User: The target is a C-type lysozyme inhibitor domain-containing protein from Methylopila.

Target sequence: MRRFAKGLVALAAVAGSGCAADVRPSLSPSAELADPVRYACNDGSFLSVRFQGDAADVTMVDGEKARLSRLRATSGVRYAADGYDLWSQGDTATWTAKGSPATACLAT

Starting nanobody, numbered sequentially along the chain: DVQLQESGGGLVQAGGSLRLSCAASGSLLDFAVVGWWRQAPGKEREFVARIVIGRPPLLADSVKGRFTISIDSAENTLALQMNRLKPEDTAVYYCFAFDDDPYWGQGTQVTVSS

Structure prediction before any mutation:
């Protein structure tokens, strides 16, 4: 019968101030979406567009949805992808759909 | 959940008239736009007429002076009055509503014989 004594390693605890405040990650404003801008176009098209800085989310009359990427523009804001092109300046826009001529639109 | 149902289609002689109606399960005045599109066989869907709520109607050039669009808010129906019909007006006519998403009816056939 015999047992070796085990060494105890004491870690020095640094005494800190005792208050813990939990900062929740959910304080970010992740749920705020910009209200859509609706465009009525001269060819009868109608768009609902959510502008999100570098992107625009477009919902079209046929139920098609497209996410357009921001392009460099000298005036207004312009977005394009997949044959769609939206060039917005104030209350007006030019909309181009795949294979169709550009149409003039007004924000409603 | 929004349902649109067209009625009033049929066969009519050239020069005749038809009135299309569209009933909606929700208030038509709650949409941003309501209107009519049509599609002839083998052709792309074509704009006919619309009302942006709170604004005057817009009609396609091909139907101006012949067609009238209106909302009956008491009956909650969208109407398309079609006068002086031509064979070129033969198509399936679709009721349409849009807020941030589109809603379409199933269509009603209009056939204009010569």
């Amino acid at each position: 019968m015999r047992r070796f004594a085990k060494g105890l390693v004491a870690l020095a605890a640094v005494a800190g101030s005792g208050c813990a405040a939990d900062v929740r990650p959910s304080l970010s404003p992740s749920a705020e979406l910009a209200d859509p801008v609706r465009y009525a176009c001269n060819d009868g098209s109608f768009l609902s567009v959510r502008f999100q800085g570098d992107a625009a989310d477009v919902t079209m009359v046929d139920g098609e949805k497209a996410r357009l990427s921001r392009l460099r523009a000298t005036s207004g804001v312009r977005y394009a992808a997949d044959g769609y092109d939206l060039w917005s300046q104030g209350d007006t826009a030019t909309w181009t759909a795949k294979g169709s001529p550009a149409t003039a639109c007004l924000a409603t | 959940d929004v349902q649109l149902q067209e009625s009033g289609g049929g066969l009519v002689q050239a020069g005749g008239s038809l009135r299309l109606s569209c009933a909606a399960s929700g208030s038509l005045l709650d949409f941003a736009v309501v209107g009519w599109w049509r599609q002839a066989p083998g052709k792309e869907r074509e704009f006919v007429a619309r009302i942006v709520i709170g604004r005057p109607p817009l009609l396609a050039d091909s139907v101006k002076g012949r067609f009238t669009i209106s909302i009956d808010s008491a009956e909650n129906t969208l109407a398309l009055q079609m006068n002086r019909l031509k064979p070129e007006d033969t198509a399936v006519y679709y009721c349409f509503a849009f807020d941030d998403d589109p809603y379409w009816g199933q269509g009603t056939q209009v056939t204009v014989s010569s």

Every structure and every effect on binding here is computed, not measured.

The first candidate is Val33→Ser + Ile53→Pro. In the binder, CDR1's Val33 rests on target Phe46, while CDR2's Ile53 has no steady contact. What happens?

Model: Predicted affinity rises, making this the incumbent. Ser33 still meets Phe46, and Pro53 makes no steady contact either. Proline may stiffen its loop, but neither change can be credited separately.

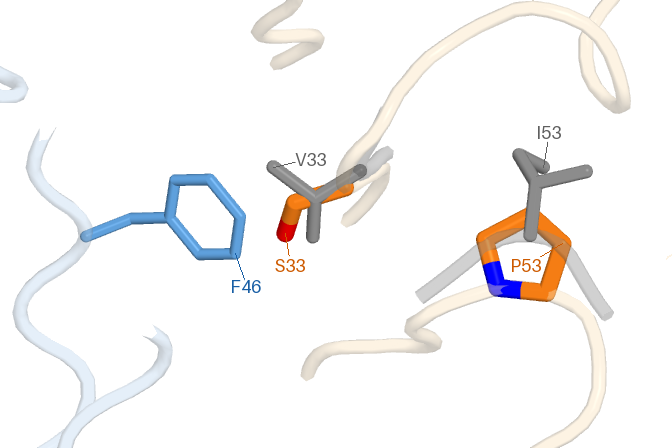
Val33→Ser + Ile53→Pro with target Phe46; old side chains are gray, new ones orange and target residues blue. Dashes in these pictures mark polar contacts in a single prediction; the text goes by what most predictions agree on, which may be fewer bonds.

User: What about Ala32→Tyr in CDR1, where alanine lies against target Phe46?

Model: Predicted affinity falls sharply. Tyr32 reaches target Arg38, Ala40, Phe46 and Thr108 and hydrogen-bonds to Ala40's backbone. However, binder Arg50 loses Ala40 and its bond to Ser45, and binder Phe98 loses Thr59. The large ring probably crowds its neighbours out of position.

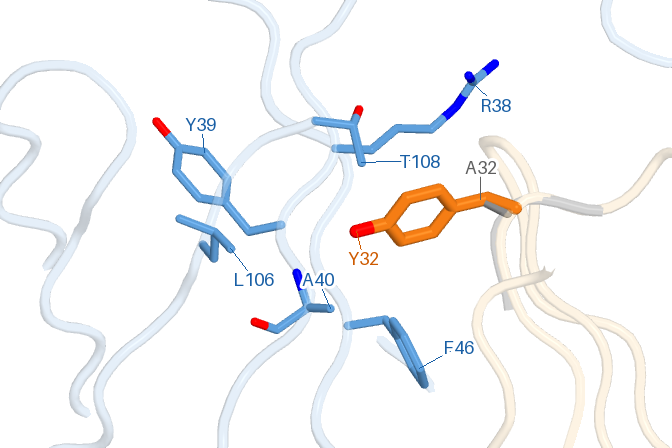
Ala32→Tyr near target Arg38, Ala40, Phe46 and Thr108, with the old binder laid onto the new pose.

User: And Arg50→Trp? This CDR2 arginine touches target Ala40 and hydrogen-bonds to the backbones of Cys41 and Ser45.

Model: The result is a steep fall in predicted affinity, with no reliable pose. A rigid indole probably cannot reproduce arginine's reach and hydrogen bonding.

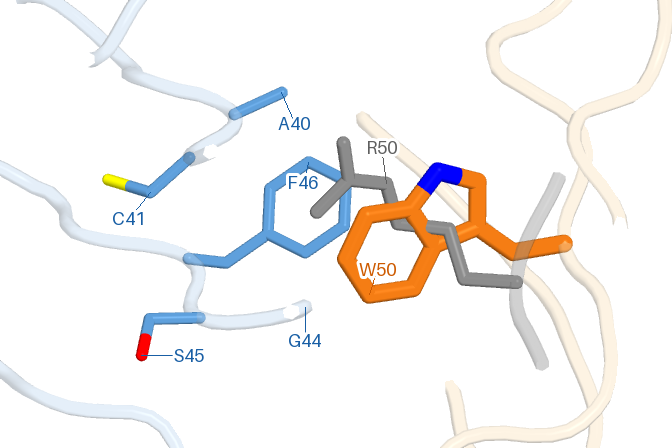
Arg50→Trp beside target Ala40, Cys41 and Ser45.

User: Leu58, also in CDR2, leans on target Asn42. How does Leu58→Arg do?

Model: Predicted affinity falls. Arg58 keeps the contact and adds a hydrogen bond to Asn42's backbone, while binder Arg50 loses its bond to Ser45. The new bond may not repay the cost of confining a flexible, charged side chain.

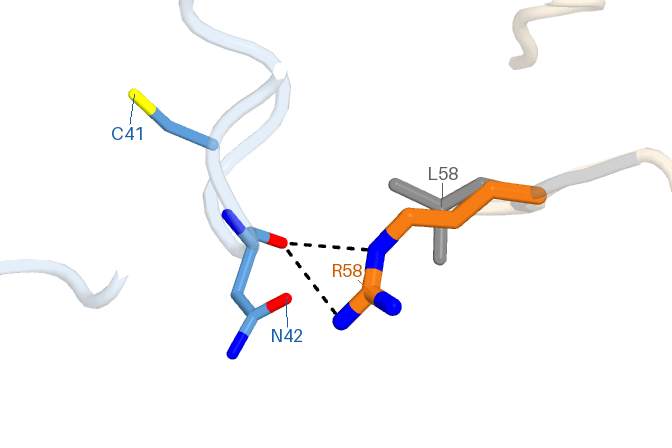
Leu58→Arg near target Cys41 and Asn42, with the old binder laid onto the new pose.

User: What if that leucine on Asn42 changes as Leu58→Phe?

Model: Predicted affinity rises, and this becomes the incumbent. Phe58 sits against Asn42, perhaps offering a broader, firmer surface. Binder Arg50's bond to Ser45 disappears here too, so that loss alone cannot explain the previous result.

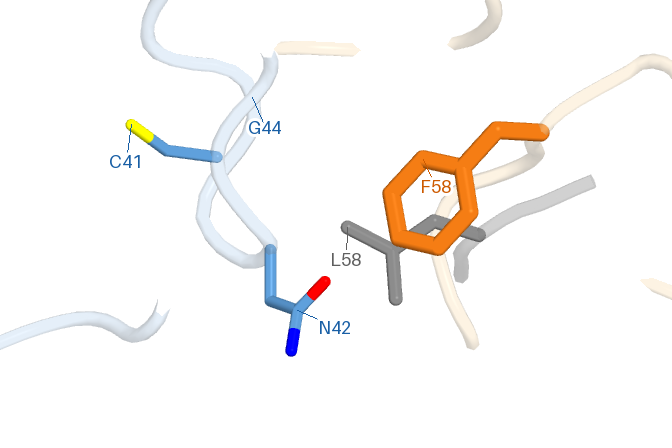
Leu58→Phe with target Cys41, Asn42 and Gly44.

User: Next is Asp100→Thr + Pro102→Glu in CDR3. Asp100 touches target Pro36, forms a salt bridge with Arg38 and hydrogen-bonds to Ser48; Pro102 lies on Val61 and Gly63.

Model: Predicted affinity drops steeply, and the model cannot place the binder with confidence. Threonine cannot form the salt bridge, and glutamate puts charge near the target's nonpolar Val61. Either could be responsible.

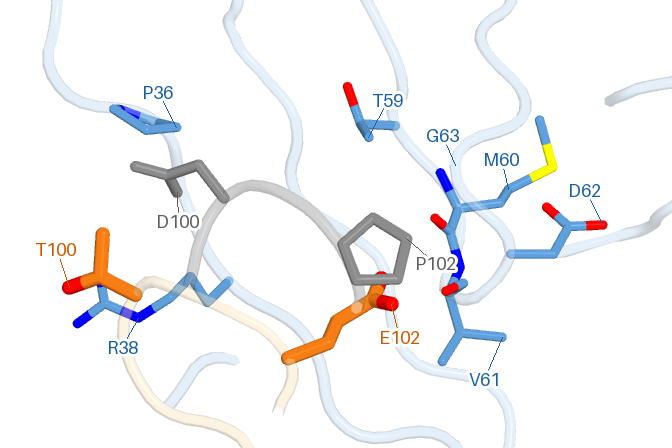
Asp100→Thr + Pro102→Glu near target Pro36, Arg38, Val61 and Gly63.

User: How about Ala32→Gly + Asp101→Asn? Ala32 contacts target Arg38 and Phe46, and CDR3's Asp101 forms a salt bridge with target Lys65.

Model: This gives a large fall in predicted affinity. Gly32 only grazes its former partners, and Asn101 just brushes target Thr59 and Lys65, although binder Phe98 gains Met60. The missing methyl group and the missing charge may both matter.

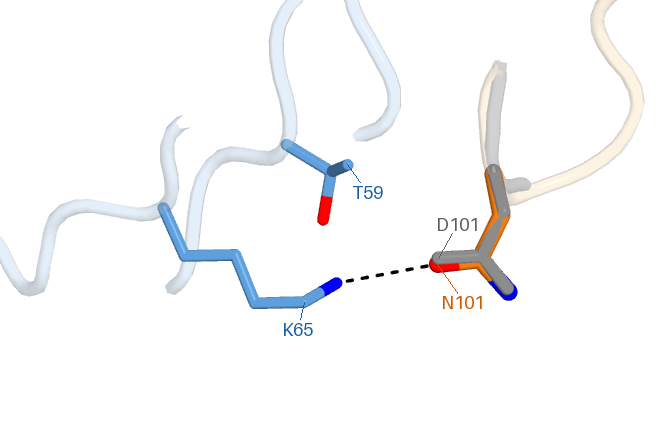
Asp101→Asn with target Thr59 and Lys65.

User: And Asp99→Ile + Pro102→Glu? In CDR3, Asp99's backbone hydrogen-bonds to target Arg38, and Pro102 covers Val61 and Gly63.

Model: Predicted affinity falls heavily, leaving no dependable pose. Both candidates containing Glu102 behave this way, which casts suspicion on it, though it never appears alone. Branched isoleucine might also distort the loop.

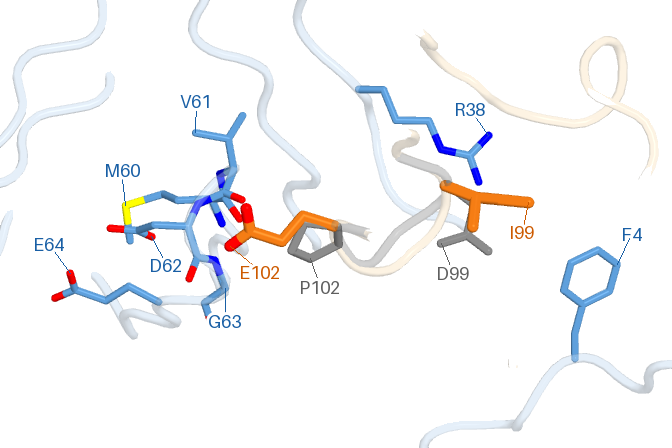
Asp99→Ile + Pro102→Glu near target Arg38, Val61 and Gly63, with the variant laid onto the earlier pose.

User: CDR2's Val52 touches target Thr108. What does Val52→Thr do?

Model: It lowers predicted affinity. Thr52 still meets Thr108, but binder Arg55 no longer does. Since threonine and valine are similar in shape, this spot probably prefers a methyl group to a hydroxyl.

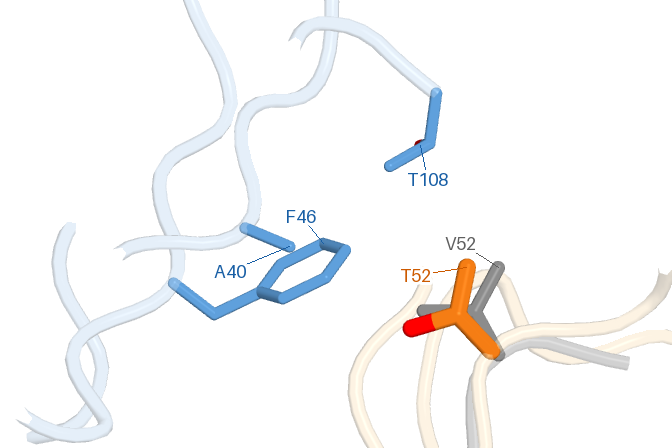
Val52→Thr with target Ala40, Phe46 and Thr108.

User: Consider Asp101→Ala + Tyr103→Leu. Asp101 pairs with target Lys65, while its CDR3 neighbour Tyr103 has no lasting contact.

Model: Predicted affinity falls a long way. Ala101 merely skims target Thr59, Leu103 has no steady partner, and binder Phe98 again picks up Met60. Losing the Lys65 salt bridge is a likely cause, shared with the Asn101 candidate, though both carry a second change.

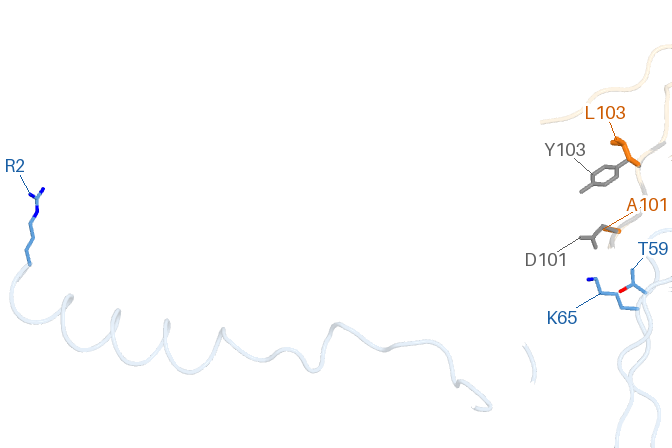
Asp101→Ala + Tyr103→Leu with target Thr59 and Lys65.

User: What of Phe58→Arg + Phe98→Leu? Phe58 rests on target Asn42, and CDR3's Phe98 spans Phe46, Leu47, Ser48, Thr59 and Val61.

Model: Predicted affinity plunges, and the pose is uncertain. Arg58 was already unfavorable alone, so leucine's share is unclear; its short, branched side chain may fit this patch poorly.

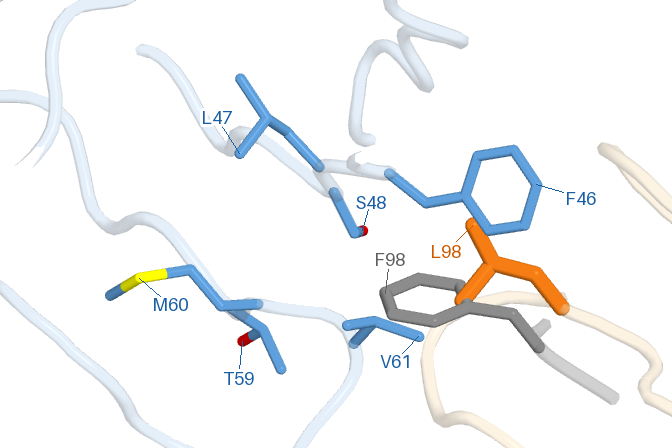
Phe98→Leu among target Phe46, Leu47, Ser48, Thr59, Met60 and Val61.

User: And Phe98→Met alone, replacing the ring on that same patch?

Model: Predicted affinity rises, giving a new incumbent. Met98 keeps target Phe46, Thr59 and Val61, gives up Leu47 and Ser48, and adds Met60. Its flexible, unbranched chain may follow this surface better than a ring does.

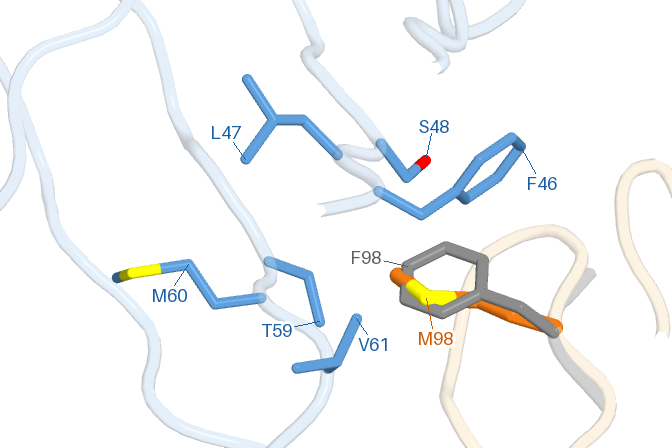
Phe98→Met among target Phe46, Leu47, Ser48, Thr59, Met60 and Val61.

User: Binder Ser33 sits against target Phe46. How does Ser33→Trp fare?

Model: There is a sharp fall in predicted affinity, and no convincing pose emerges. A space that accepts valine or serine is probably too tight for tryptophan.

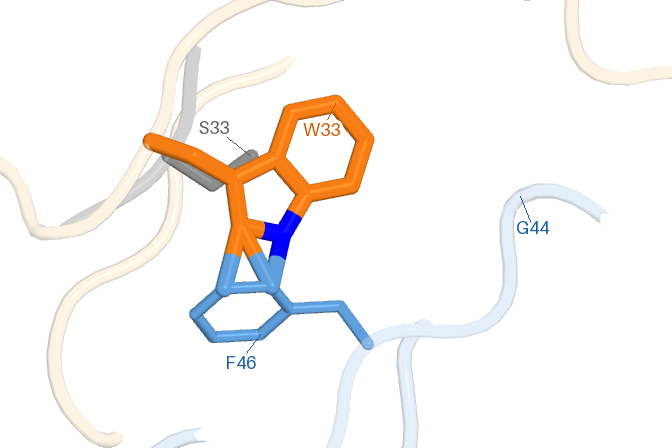
Ser33→Trp beside target Gly44 and Phe46.

User: What about Asp100→Ile + Pro102→Ser? Asp100 now forms salt bridges with the target's Arg38 and Arg50 and hydrogen-bonds to Ser48. Pro102 still lies on Val61 and Gly63.

Model: Predicted affinity falls markedly. Ile100 touches only target Pro36, while Ser102 contacts Val61 and hydrogen-bonds to the backbones of Val61 and Gly63. Those bonds apparently cannot offset the lost charge pairing, though removing proline may also loosen the loop.

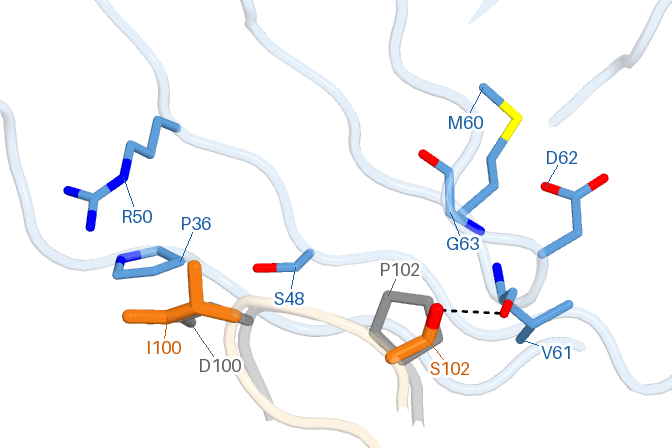
Asp100→Ile + Pro102→Ser near target Pro36, Ser48, Arg50, Val61 and Gly63.

User: And Phe58→Tyr, where the binder's ring meets target Asn42?

Model: Predicted affinity is essentially unchanged, so the incumbent keeps Phe58. Tyr58 retains the contact and hydrogen-bonds to Asn42's backbone. The ring seems to be what counts, with the new bond perhaps only replacing one to water.

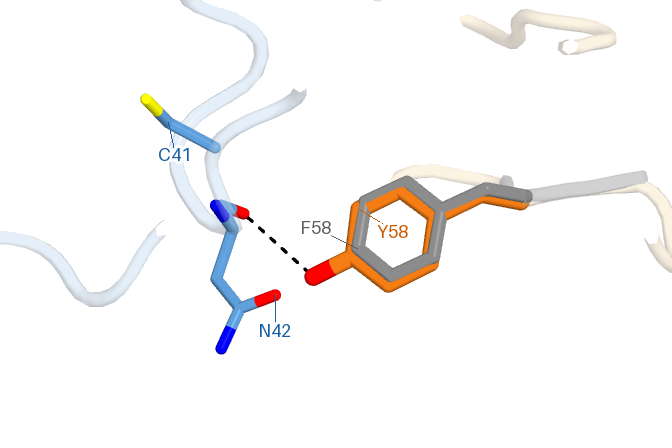
Phe58→Tyr with target Cys41 and Asn42.

User: How does Arg50→Leu do? The binder's arginine contacts target Ala40 and hydrogen-bonds to Cys41's backbone.

Model: Predicted affinity falls steeply, with no trustworthy pose. Leucine's side chain cannot donate a hydrogen bond. Together with the tryptophan result, this suggests the site needs a long, polar donor.

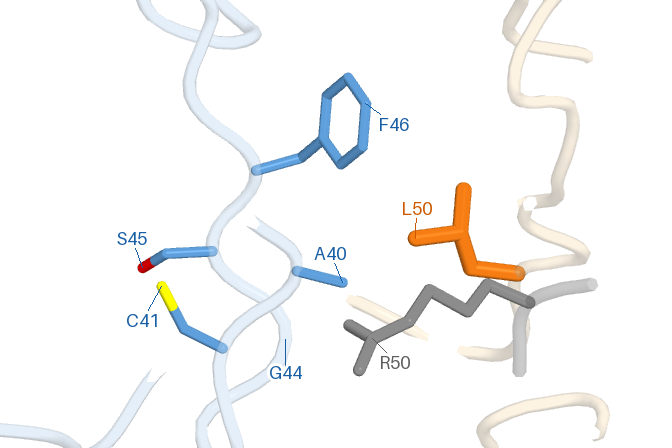
Arg50→Leu beside target Ala40, Cys41 and Ser45.

User: Which design is best overall?

Model: The incumbent carrying Val33→Ser + Ile53→Pro + Leu58→Phe + Phe98→Met. Its predicted affinity is far above the starting nanobody's, and its interface is modelled with confidence.

Final sequence: DVQLQESGGGLVQAGGSLRLSCAASGSLLDFASVGWWRQAPGKEREFVARIVPGRPPFLADSVKGRFTISIDSAENTLALQMNRLKPEDTAVYYCFAMDDDPYWGQGTQVTVSS

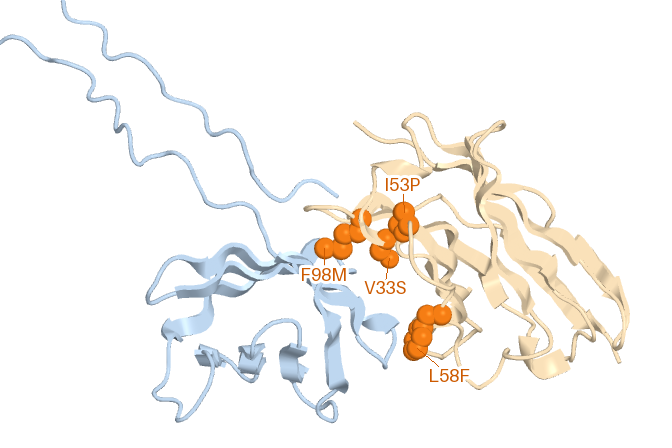
The final complex, with the target pale blue, the binder pale orange and side chains that differ from the start as orange spheres.

User: So what does this target want from a binder?

Model: The predictions favor a nonpolar centre flanked by specific polar contacts. Flexible Met98 covers target Phe46, Thr59, Met60 and Val61. Binder Trp37, Phe96, Pro102 and Trp104 also gather around Val61, and Trp37 and Phe47 meet Gly44, although the aromatic residues among these were never varied.

Binder Arg50 is favored for reaching the backbone of target Cys41. So are acidic side chains at binder 100, facing target Arg38 and Arg50, and at 101, facing Lys65, though that evidence comes from paired changes. Binder 58 suits an aromatic ring against Asn42, 52 suits valine against Thr108, and 32 and 33 suit small side chains beside Phe46.

The predictions argue against large rings at binder 32 or 33, hydrophobic replacements for its Arg50, threonine at 52 and arginine at 58. Less certainly, they disfavor removing the CDR3 aspartates or Pro102. An added hydrogen bond does not by itself raise predicted affinity, especially when existing contacts are lost.